Interviewer: The target is adenylate kinase: MRLVLLGPPGAGKGTQAELLSDKLGVPHISTGNLFRANISQQTPLGREAQKYLDAGNLVPSDVTNRMVESRIAEPDAVNGFVLDGYPRTVDQAEALEKMLKESGHALDAVLSFEVPEETLVERLVERGRTSGRTDDNETIIRNRMNVYREETEPLLEHYDGLVVAVDGVGEIAEVNTRALRALGR

The starting design is a 66-residue minibinder: MTEEERKDVEDIREYVERVQAGGLPPSKEAMLKLIEKVRKVFEKHPDSQEARRRLIELTIKAQMDH

Structure prediction before any mutation:
Amino acid sequence: MRLVLLGPPGAGKGTQAELLSDKLGVPHISTGNLFRANISQQTPLGREAQKYLDAGNLVPSDVTNRMVESRIAEPDAVNGFVLDGYPRTVDQAEALEKMLKESGHALDAVLSFEVPEETLVERLVERGRTSGRTDDNETIIRNRMNVYREETEPLLEHYDGLVVAVDGVGEIAEVNTRALRALGR
Amino acid sequence: MTEEERKDVEDIREYVERVQAGGLPPSKEAMLKLIEKVRKVFEKHPDSQEARRRLIELTIKAQMDH
């Protein structure tokens, strides 16, 4: 099973990625962990990414694409994966599709965790109150939700026909059960 | 490092830890401004392991969120 996860900030996407990884017996692959692992292991790609990160620059998509390609070719990923944080652009999505096609594979689904905006605002405002930071007020949170929707819409259009909407409201285990049922598990 | 530079690095560390604990990630523009602040500290103090670590962590976070 080869999955991409999408979801707004605060939706619990990373937690669901770990639970799905465990249930499906495939690795959870996140871009943050890819960068950290390659840097820690001093791979050629890790050294290349290090140059950008040491300069405070984002790692170019070419380097990120090659890290993903290398990671999904590893033995523990031969039967699939759960991708979190990649792809984030249509260009990256096209790169992923080419990688998979060259190895005789394709994505099985793009899971889109859906949470009503008001539910996310309530969660994120509550977290902001406990932190004491003013940058977590309702107006700022709603702007961030709008940015997320604008950035994700092209990906949802690109993956039309593969997108599986999952209701992200509820307990962690309930949401995980819905995600697994949506995948026929 | 100056006291102001140490405070800037410490404020950034605290902010990253808050986001890791489930807070809202900052906007792309806000994150780039934070990265630039730490980058300037690292430029002036290339032996500072704390400044280097914060720069890498912030830039990875920016990559994950944007």

How does it sit?

Designer: All structures and outcomes here are computed, not measured. The binder's third helix lays I56, T59, I60 and Q63 across target F35, L53 and L58. Its second helix meets target A55 and G56, while loop residues L24 and P25 reach target P9 and R144.

Interviewer: Call the best design so far the parent. Mutations are always in the binder, and the residues they touch are the target's. What is the expected effect of F to Y at position 42 with T to L at 59?

Designer: F42 grazes D54, and T59 rests on L53 and G56 through L58. Binding is expected to diminish, so the parent stays. No reliable pose emerges to show why.

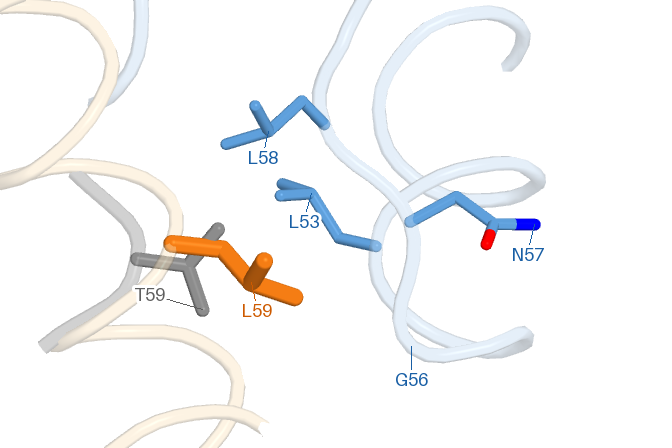
T to L at position 59, with the old side chain gray, the new one orange, and target L53, G56, N57 and L58 blue. Each close-up shows one of several predicted models, with close polar atoms joined by dashes; the text goes by what most predictions agree on, which may be fewer bonds.

Interviewer: What's the outcome of I to V at position 60 with Q to L at 63?

Designer: I60 touches F35, R36 and L53; Q63 touches F35 and L58 and hydrogen-bonds to the V59 backbone. A predicted reduction, with no dependable pose. Valine may fill less space, and leucine lacks a hydrogen-bonding side chain.

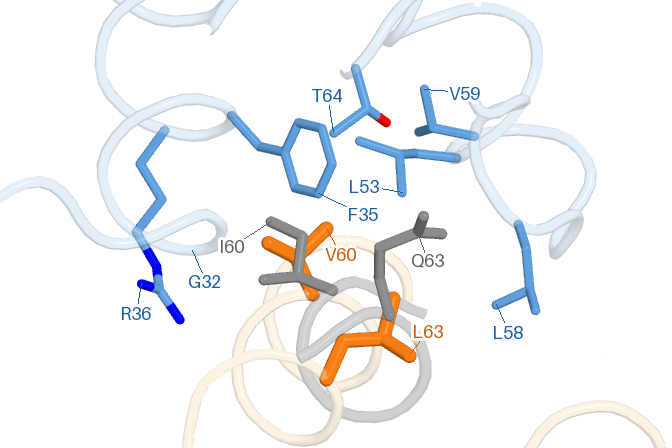
I to V at 60 and Q to L at 63, overlaid on the parent's pose near target F35, L53 and V59.

Interviewer: Is L to F at position 24, with I to F at 56 and A to Q at 62, predicted to strengthen or weaken binding?

Designer: L24 touches P9, I141 and R144, I56 touches L53, and A62 grazes L58. Neither; predicted binding stays about the same, and the parent remains. F24 meets N137 and I141, F56 adds R36 and I39, and Q62 rests on L58. Losses elsewhere may offset these gains.

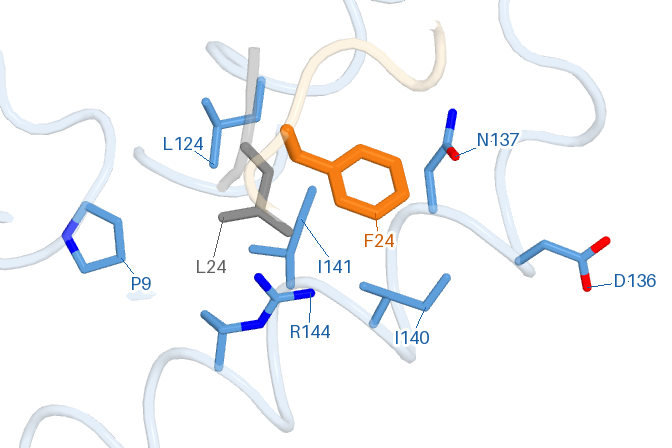
L to F at 24, near target P9, N137 and I141.

Interviewer: Does Q to F at position 20 with I to K at 35 strengthen or weaken the complex?

Designer: Q20 has no steady partner, and I35 touches G56. It greatly strengthens the modelled complex, and this variant becomes the parent. F20 only brushes R144, while K35 lies against N57. The pose shifts, giving binder R18 and V19 backbone hydrogen bonds to R144. That repositioning may explain the gain, though neither mutation is isolated.

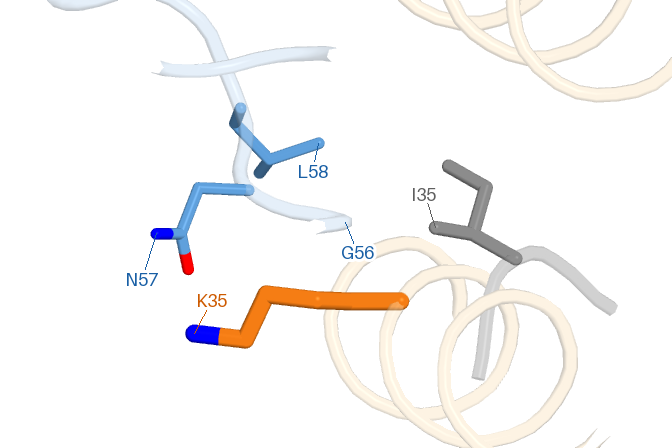
I to K at 35, near target G56, N57 and L58.

Interviewer: What should we expect from R to M at position 18 with Q to S at 63?

Designer: R18 bonds to R144; Q63 touches L58 and bonds to V59 and R88. Expect sharply diminished binding. M18 meets D135, and S63 keeps only the backbone bond to R88. Serine is probably too short to cover L58.

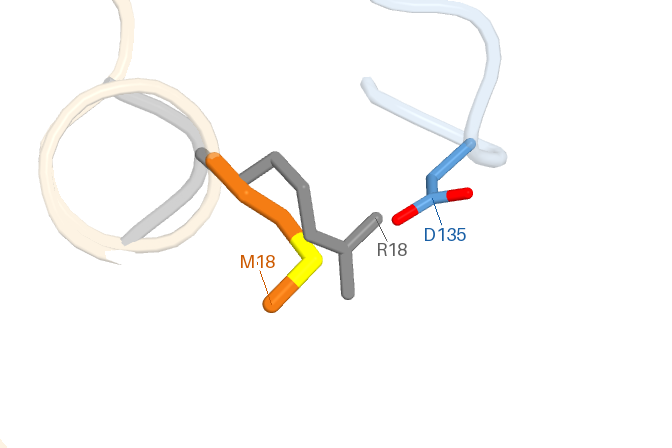
R to M at 18, beside target D135.

Interviewer: What comes of G to I at position 22 with K to I at 35?

Designer: G22 skims P9, G10, L124 and R127, and K35 touches N57. No meaningful predicted shift, so neither is kept. I22 meets I141 and R144, and I35 spans G56 through L58, but binder R18 loses its R144 bond, perhaps cancelling the added packing.

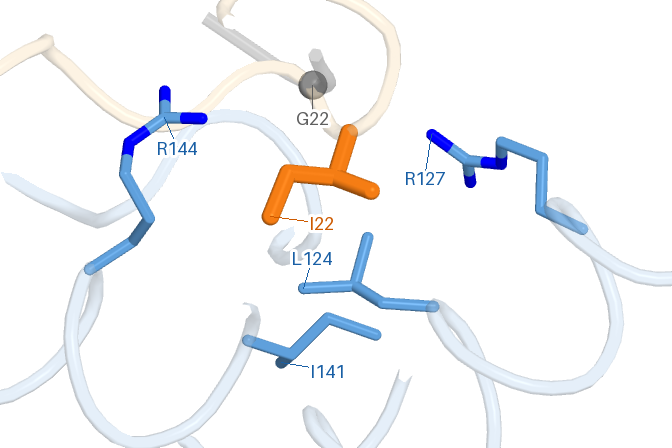
G to I at 22, near target I141 and R144.

Interviewer: Is I to F at position 56 with E to M at 57 predicted to help or hurt?

Designer: I56 touches L53 and D54, and E57 forms a salt bridge with R36. It is predicted to weaken binding greatly, leaving no trustworthy pose. F56 was tolerated in another combination, so I suspect the lost negative charge.

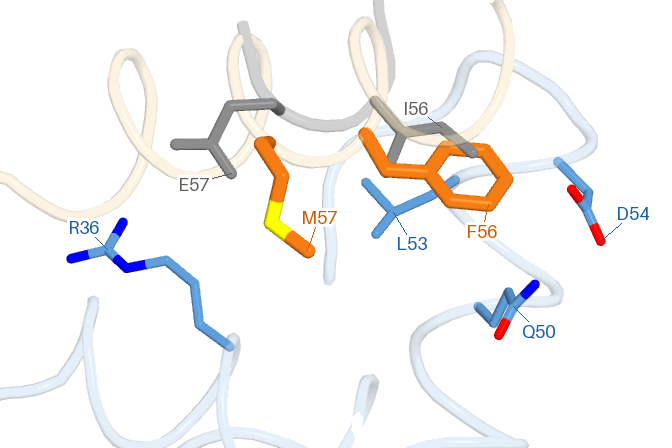
I to F at 56 and E to M at 57, near target R36, L53 and D54.

Interviewer: Does F to Y at position 42 with I to R at 60 tighten or loosen the complex?

Designer: F42 covers D54 through G56, and I60 touches R36 and L53. It loosens the modelled complex severely, and placement is uncertain. Arginine would bring positive charge beside target R36, although tyrosine could contribute too.

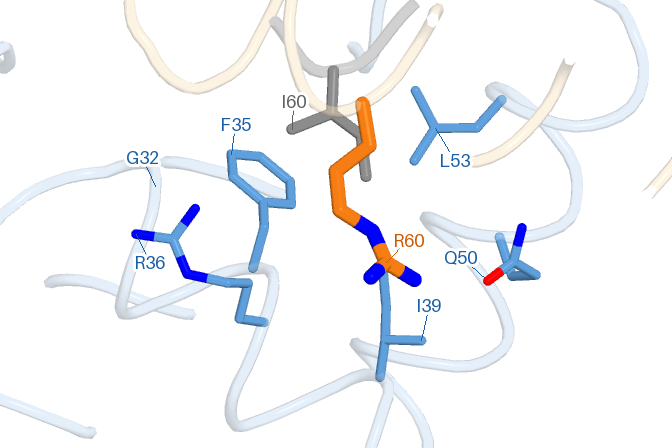
I to R at 60, near target F35, R36 and L53.

Interviewer: What is the expected effect of L to I at position 24 with M to Q at 64?

Designer: L24 touches P9, L124, R144 and M145; M64 rests on T31 and F35. Binding is expected to fall steeply. I24 loses L124, while Q64 bonds to S30 and meets G32. A polar amide plausibly suits the F35 ring poorly.

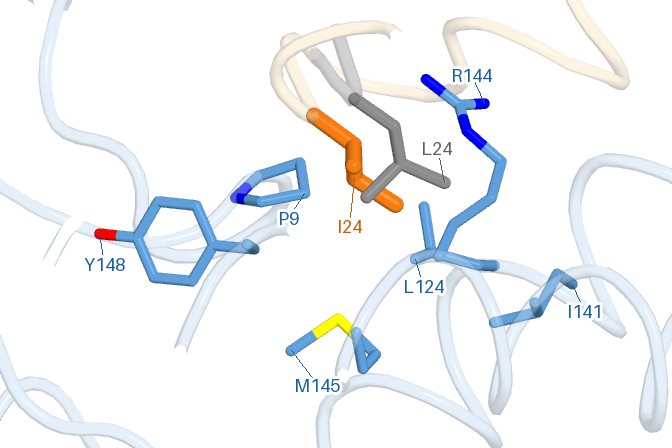
L to I at 24, near target P9, L124 and M145.

Interviewer: What's the outcome of L to Y at position 24 with R to N at 52?

Designer: L24 has those same partners, and R52 bonds to the D54 backbone. A predicted reduction. Y24 trades P9 and L124 for Y148, and N52 scarcely reaches D54, probably because it is shorter.

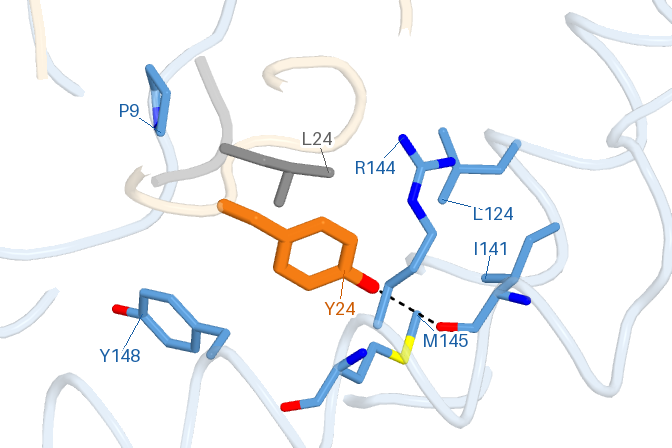
L to Y at 24, near target R144, M145 and Y148.

Interviewer: Is I to T at position 60 with Q to R at 63 predicted to strengthen or weaken binding?

Designer: I60 sits on R36 and L53; Q63 engages L58, V59 and R88. Predicted to weaken it drastically, without a reliable pose. Added polarity and charge may suit this largely hydrophobic patch badly.

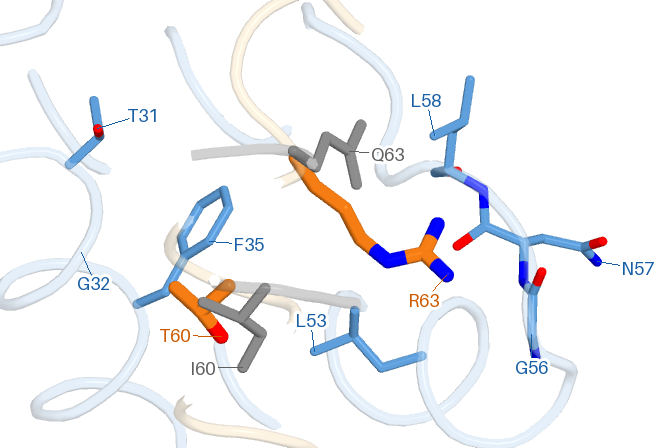
I to T at 60 and Q to R at 63, near target F35, L53 and L58.

Interviewer: What does L to I at position 24 with Q to Y at 63 do to the complex?

Designer: L24 touches P9, L124, R144 and M145, and Q63 sits as before. It greatly weakens the predicted complex. I24 retains only P9. Y63 meets N57 and L58 and bonds to G56 and R88, but binder R39, F42 and I56 lose contacts, suggesting a poorer overall fit.

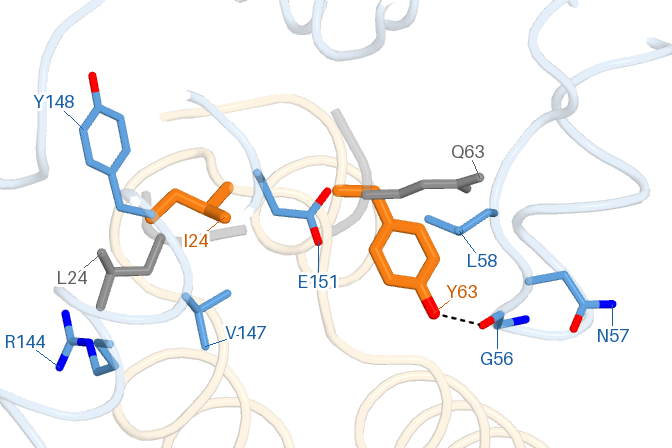
L to I at 24 and Q to Y at 63, with the parent overlaid on the new pose near target G56, L58 and R144.

Interviewer: What should R to T at position 52 with M to H at 64 do?

Designer: R52 bonds to D54, and M64 lies against T31 and F35. Expected binding drops sharply, with no settled pose. Shorter reach at 52 and greater polarity at 64 are possible causes.

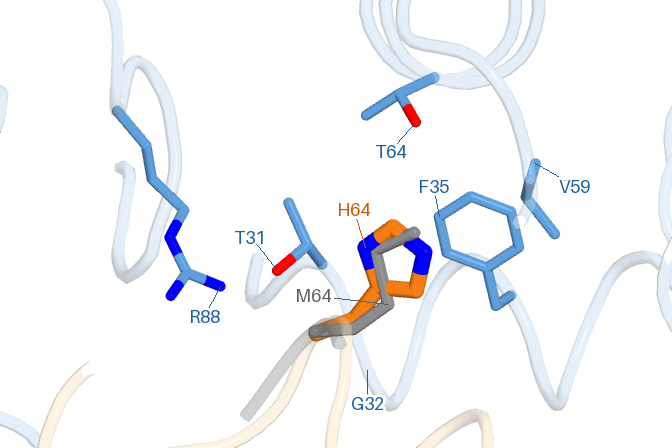
M to H at 64, near target T31 and F35.

Interviewer: What results from K to I at position 35, Q to Y at 63 and M to Y at 64?

Designer: K35 touches N57; Q63 engages L58, V59 and R88; M64 touches T31 and F35. A reduction in predicted binding. I35 and Y63 meet L58, while Y64 covers T31, F35, L58 and V59. Binder T59 and I60 both leave target L53, which may outweigh the new packing.

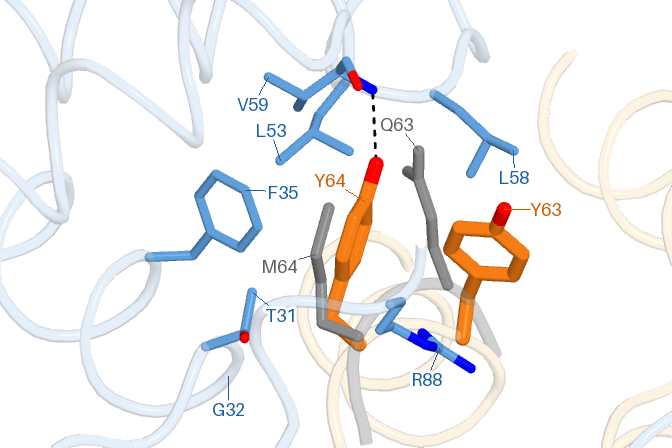
Q to Y at 63 and M to Y at 64, near target F35, L58 and V59.

Interviewer: Are R to V at position 18, F to I at 42 and H to N at 66 predicted to help or hurt?

Designer: R18 bonds to R144, F42 covers D54 through G56, and H66 skims K13, G85 and R88. They are predicted to weaken binding. V18 merely brushes R144, I42 the L53 to G56 stretch, and N66 G85 and R88. The smaller side chains may leave gaps.

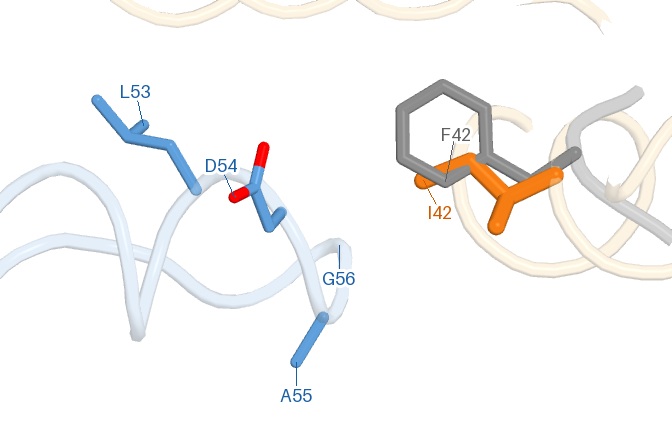
F to I at 42, near target L53 through G56.

Interviewer: Do R to F at position 18, L to S at 24 and K to L at 35 strengthen or weaken the complex?

Designer: R18 bonds to R144, L24 touches P9, L124, R144 and M145, and K35 meets N57. They weaken the computed complex. F18 finds N137 and I140, L35 adds L58, and S24 keeps P9 and bonds to R144. Those bonds may not repay the lost hydrophobic packing.

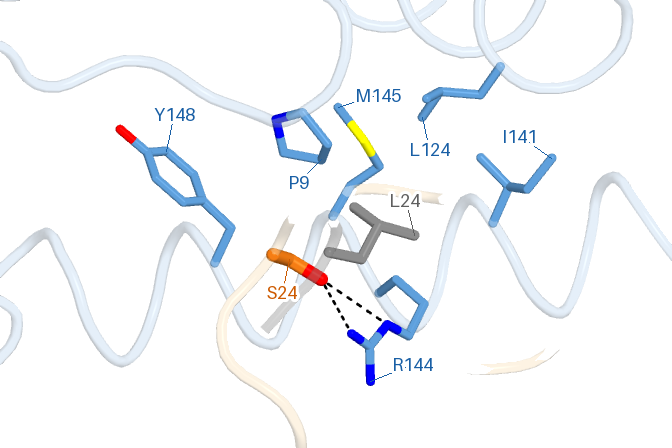
L to S at 24, near target P9 and R144.

Interviewer: What is the expected effect of P to Y at position 25 with M to Y at 64?

Designer: P25 rests on Y148, and M64 on T31 and F35. The pair is expected to enhance binding, and both carry forward. Y25 reaches R88 and E151. Y64 keeps T31 and F35, adds V59, and bonds to target G32 and T64. Its ring and hydroxyl seem to suit this mixed surface, though Y64 also appeared in a losing variant, so context matters.

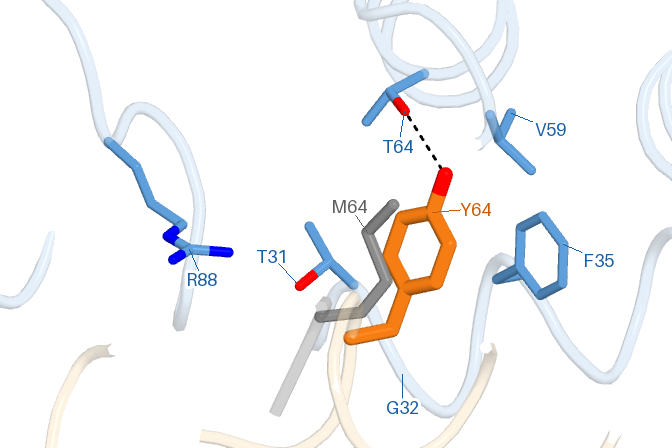
M to Y at 64, near target T31, F35, V59 and T64.

Interviewer: What's the outcome of P to A at position 26, F to H at 42 and Q to F at 63?

Designer: P26 grazes R88 and E151, F42 touches A55 and G56, and Q63 engages L58, V59 and R88. A predicted improvement, giving a new parent with a shifted pose. A26 brushes R144 and V147, H42 bonds to the D54 backbone, and F63 covers G56 through L58 while keeping the R88 backbone bond. Ring packing may compensate for the lost V59 bond, but the credit cannot be divided.

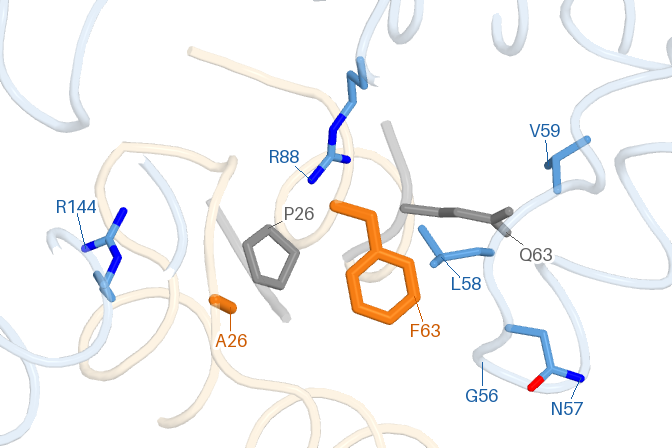
Q to F at 63 and P to A at 26, near target G56, L58, R88 and R144.

Interviewer: Which design is best overall?

Designer: That variant, predicted to bind far better than the start, with a confidently modelled interface. It carries F20, Y25, A26, K35, H42, F63 and Y64: MTEEERKDVEDIREYVERVFAGGLYASKEAMLKLKEKVRKVHEKHPDSQEARRRLIELTIKAFYDH

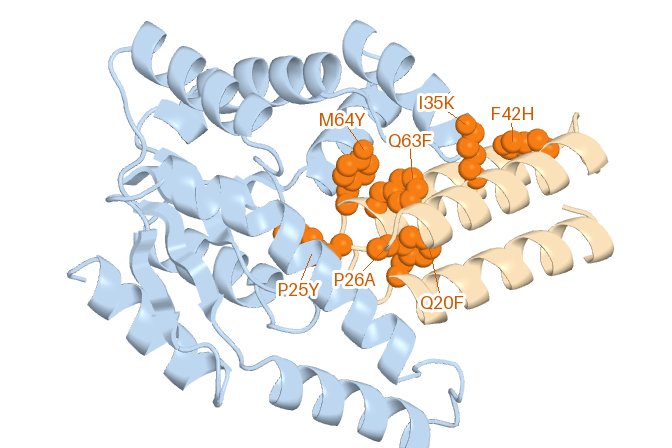
The whole final complex, with the target pale blue, the binder pale orange, and side chains that differ from the start as orange spheres.

Interviewer: What does this target want from a binder?

Designer: The predictions favor a third helix with a hydrophobic face: I56 and I60 against target L53, F63 over L58, and Y64 against F35 and V59. Around it they favor polar partners, with binder R52 and H42 at target D54, E57 at R36, and K35 at N57. In the binder's loop, they favor bulky L24 and Y25, resting on target R88 and on P9 and Y148 respectively.

They disfavor smaller or charged residues at binder position 60, serine, leucine, arginine or tyrosine at 63, and glutamine or histidine at 64. Shortening R52, neutralizing E57, or replacing R18 or L24 never accompanies a gain. Because the mutations all come in combinations, each preference remains an inference.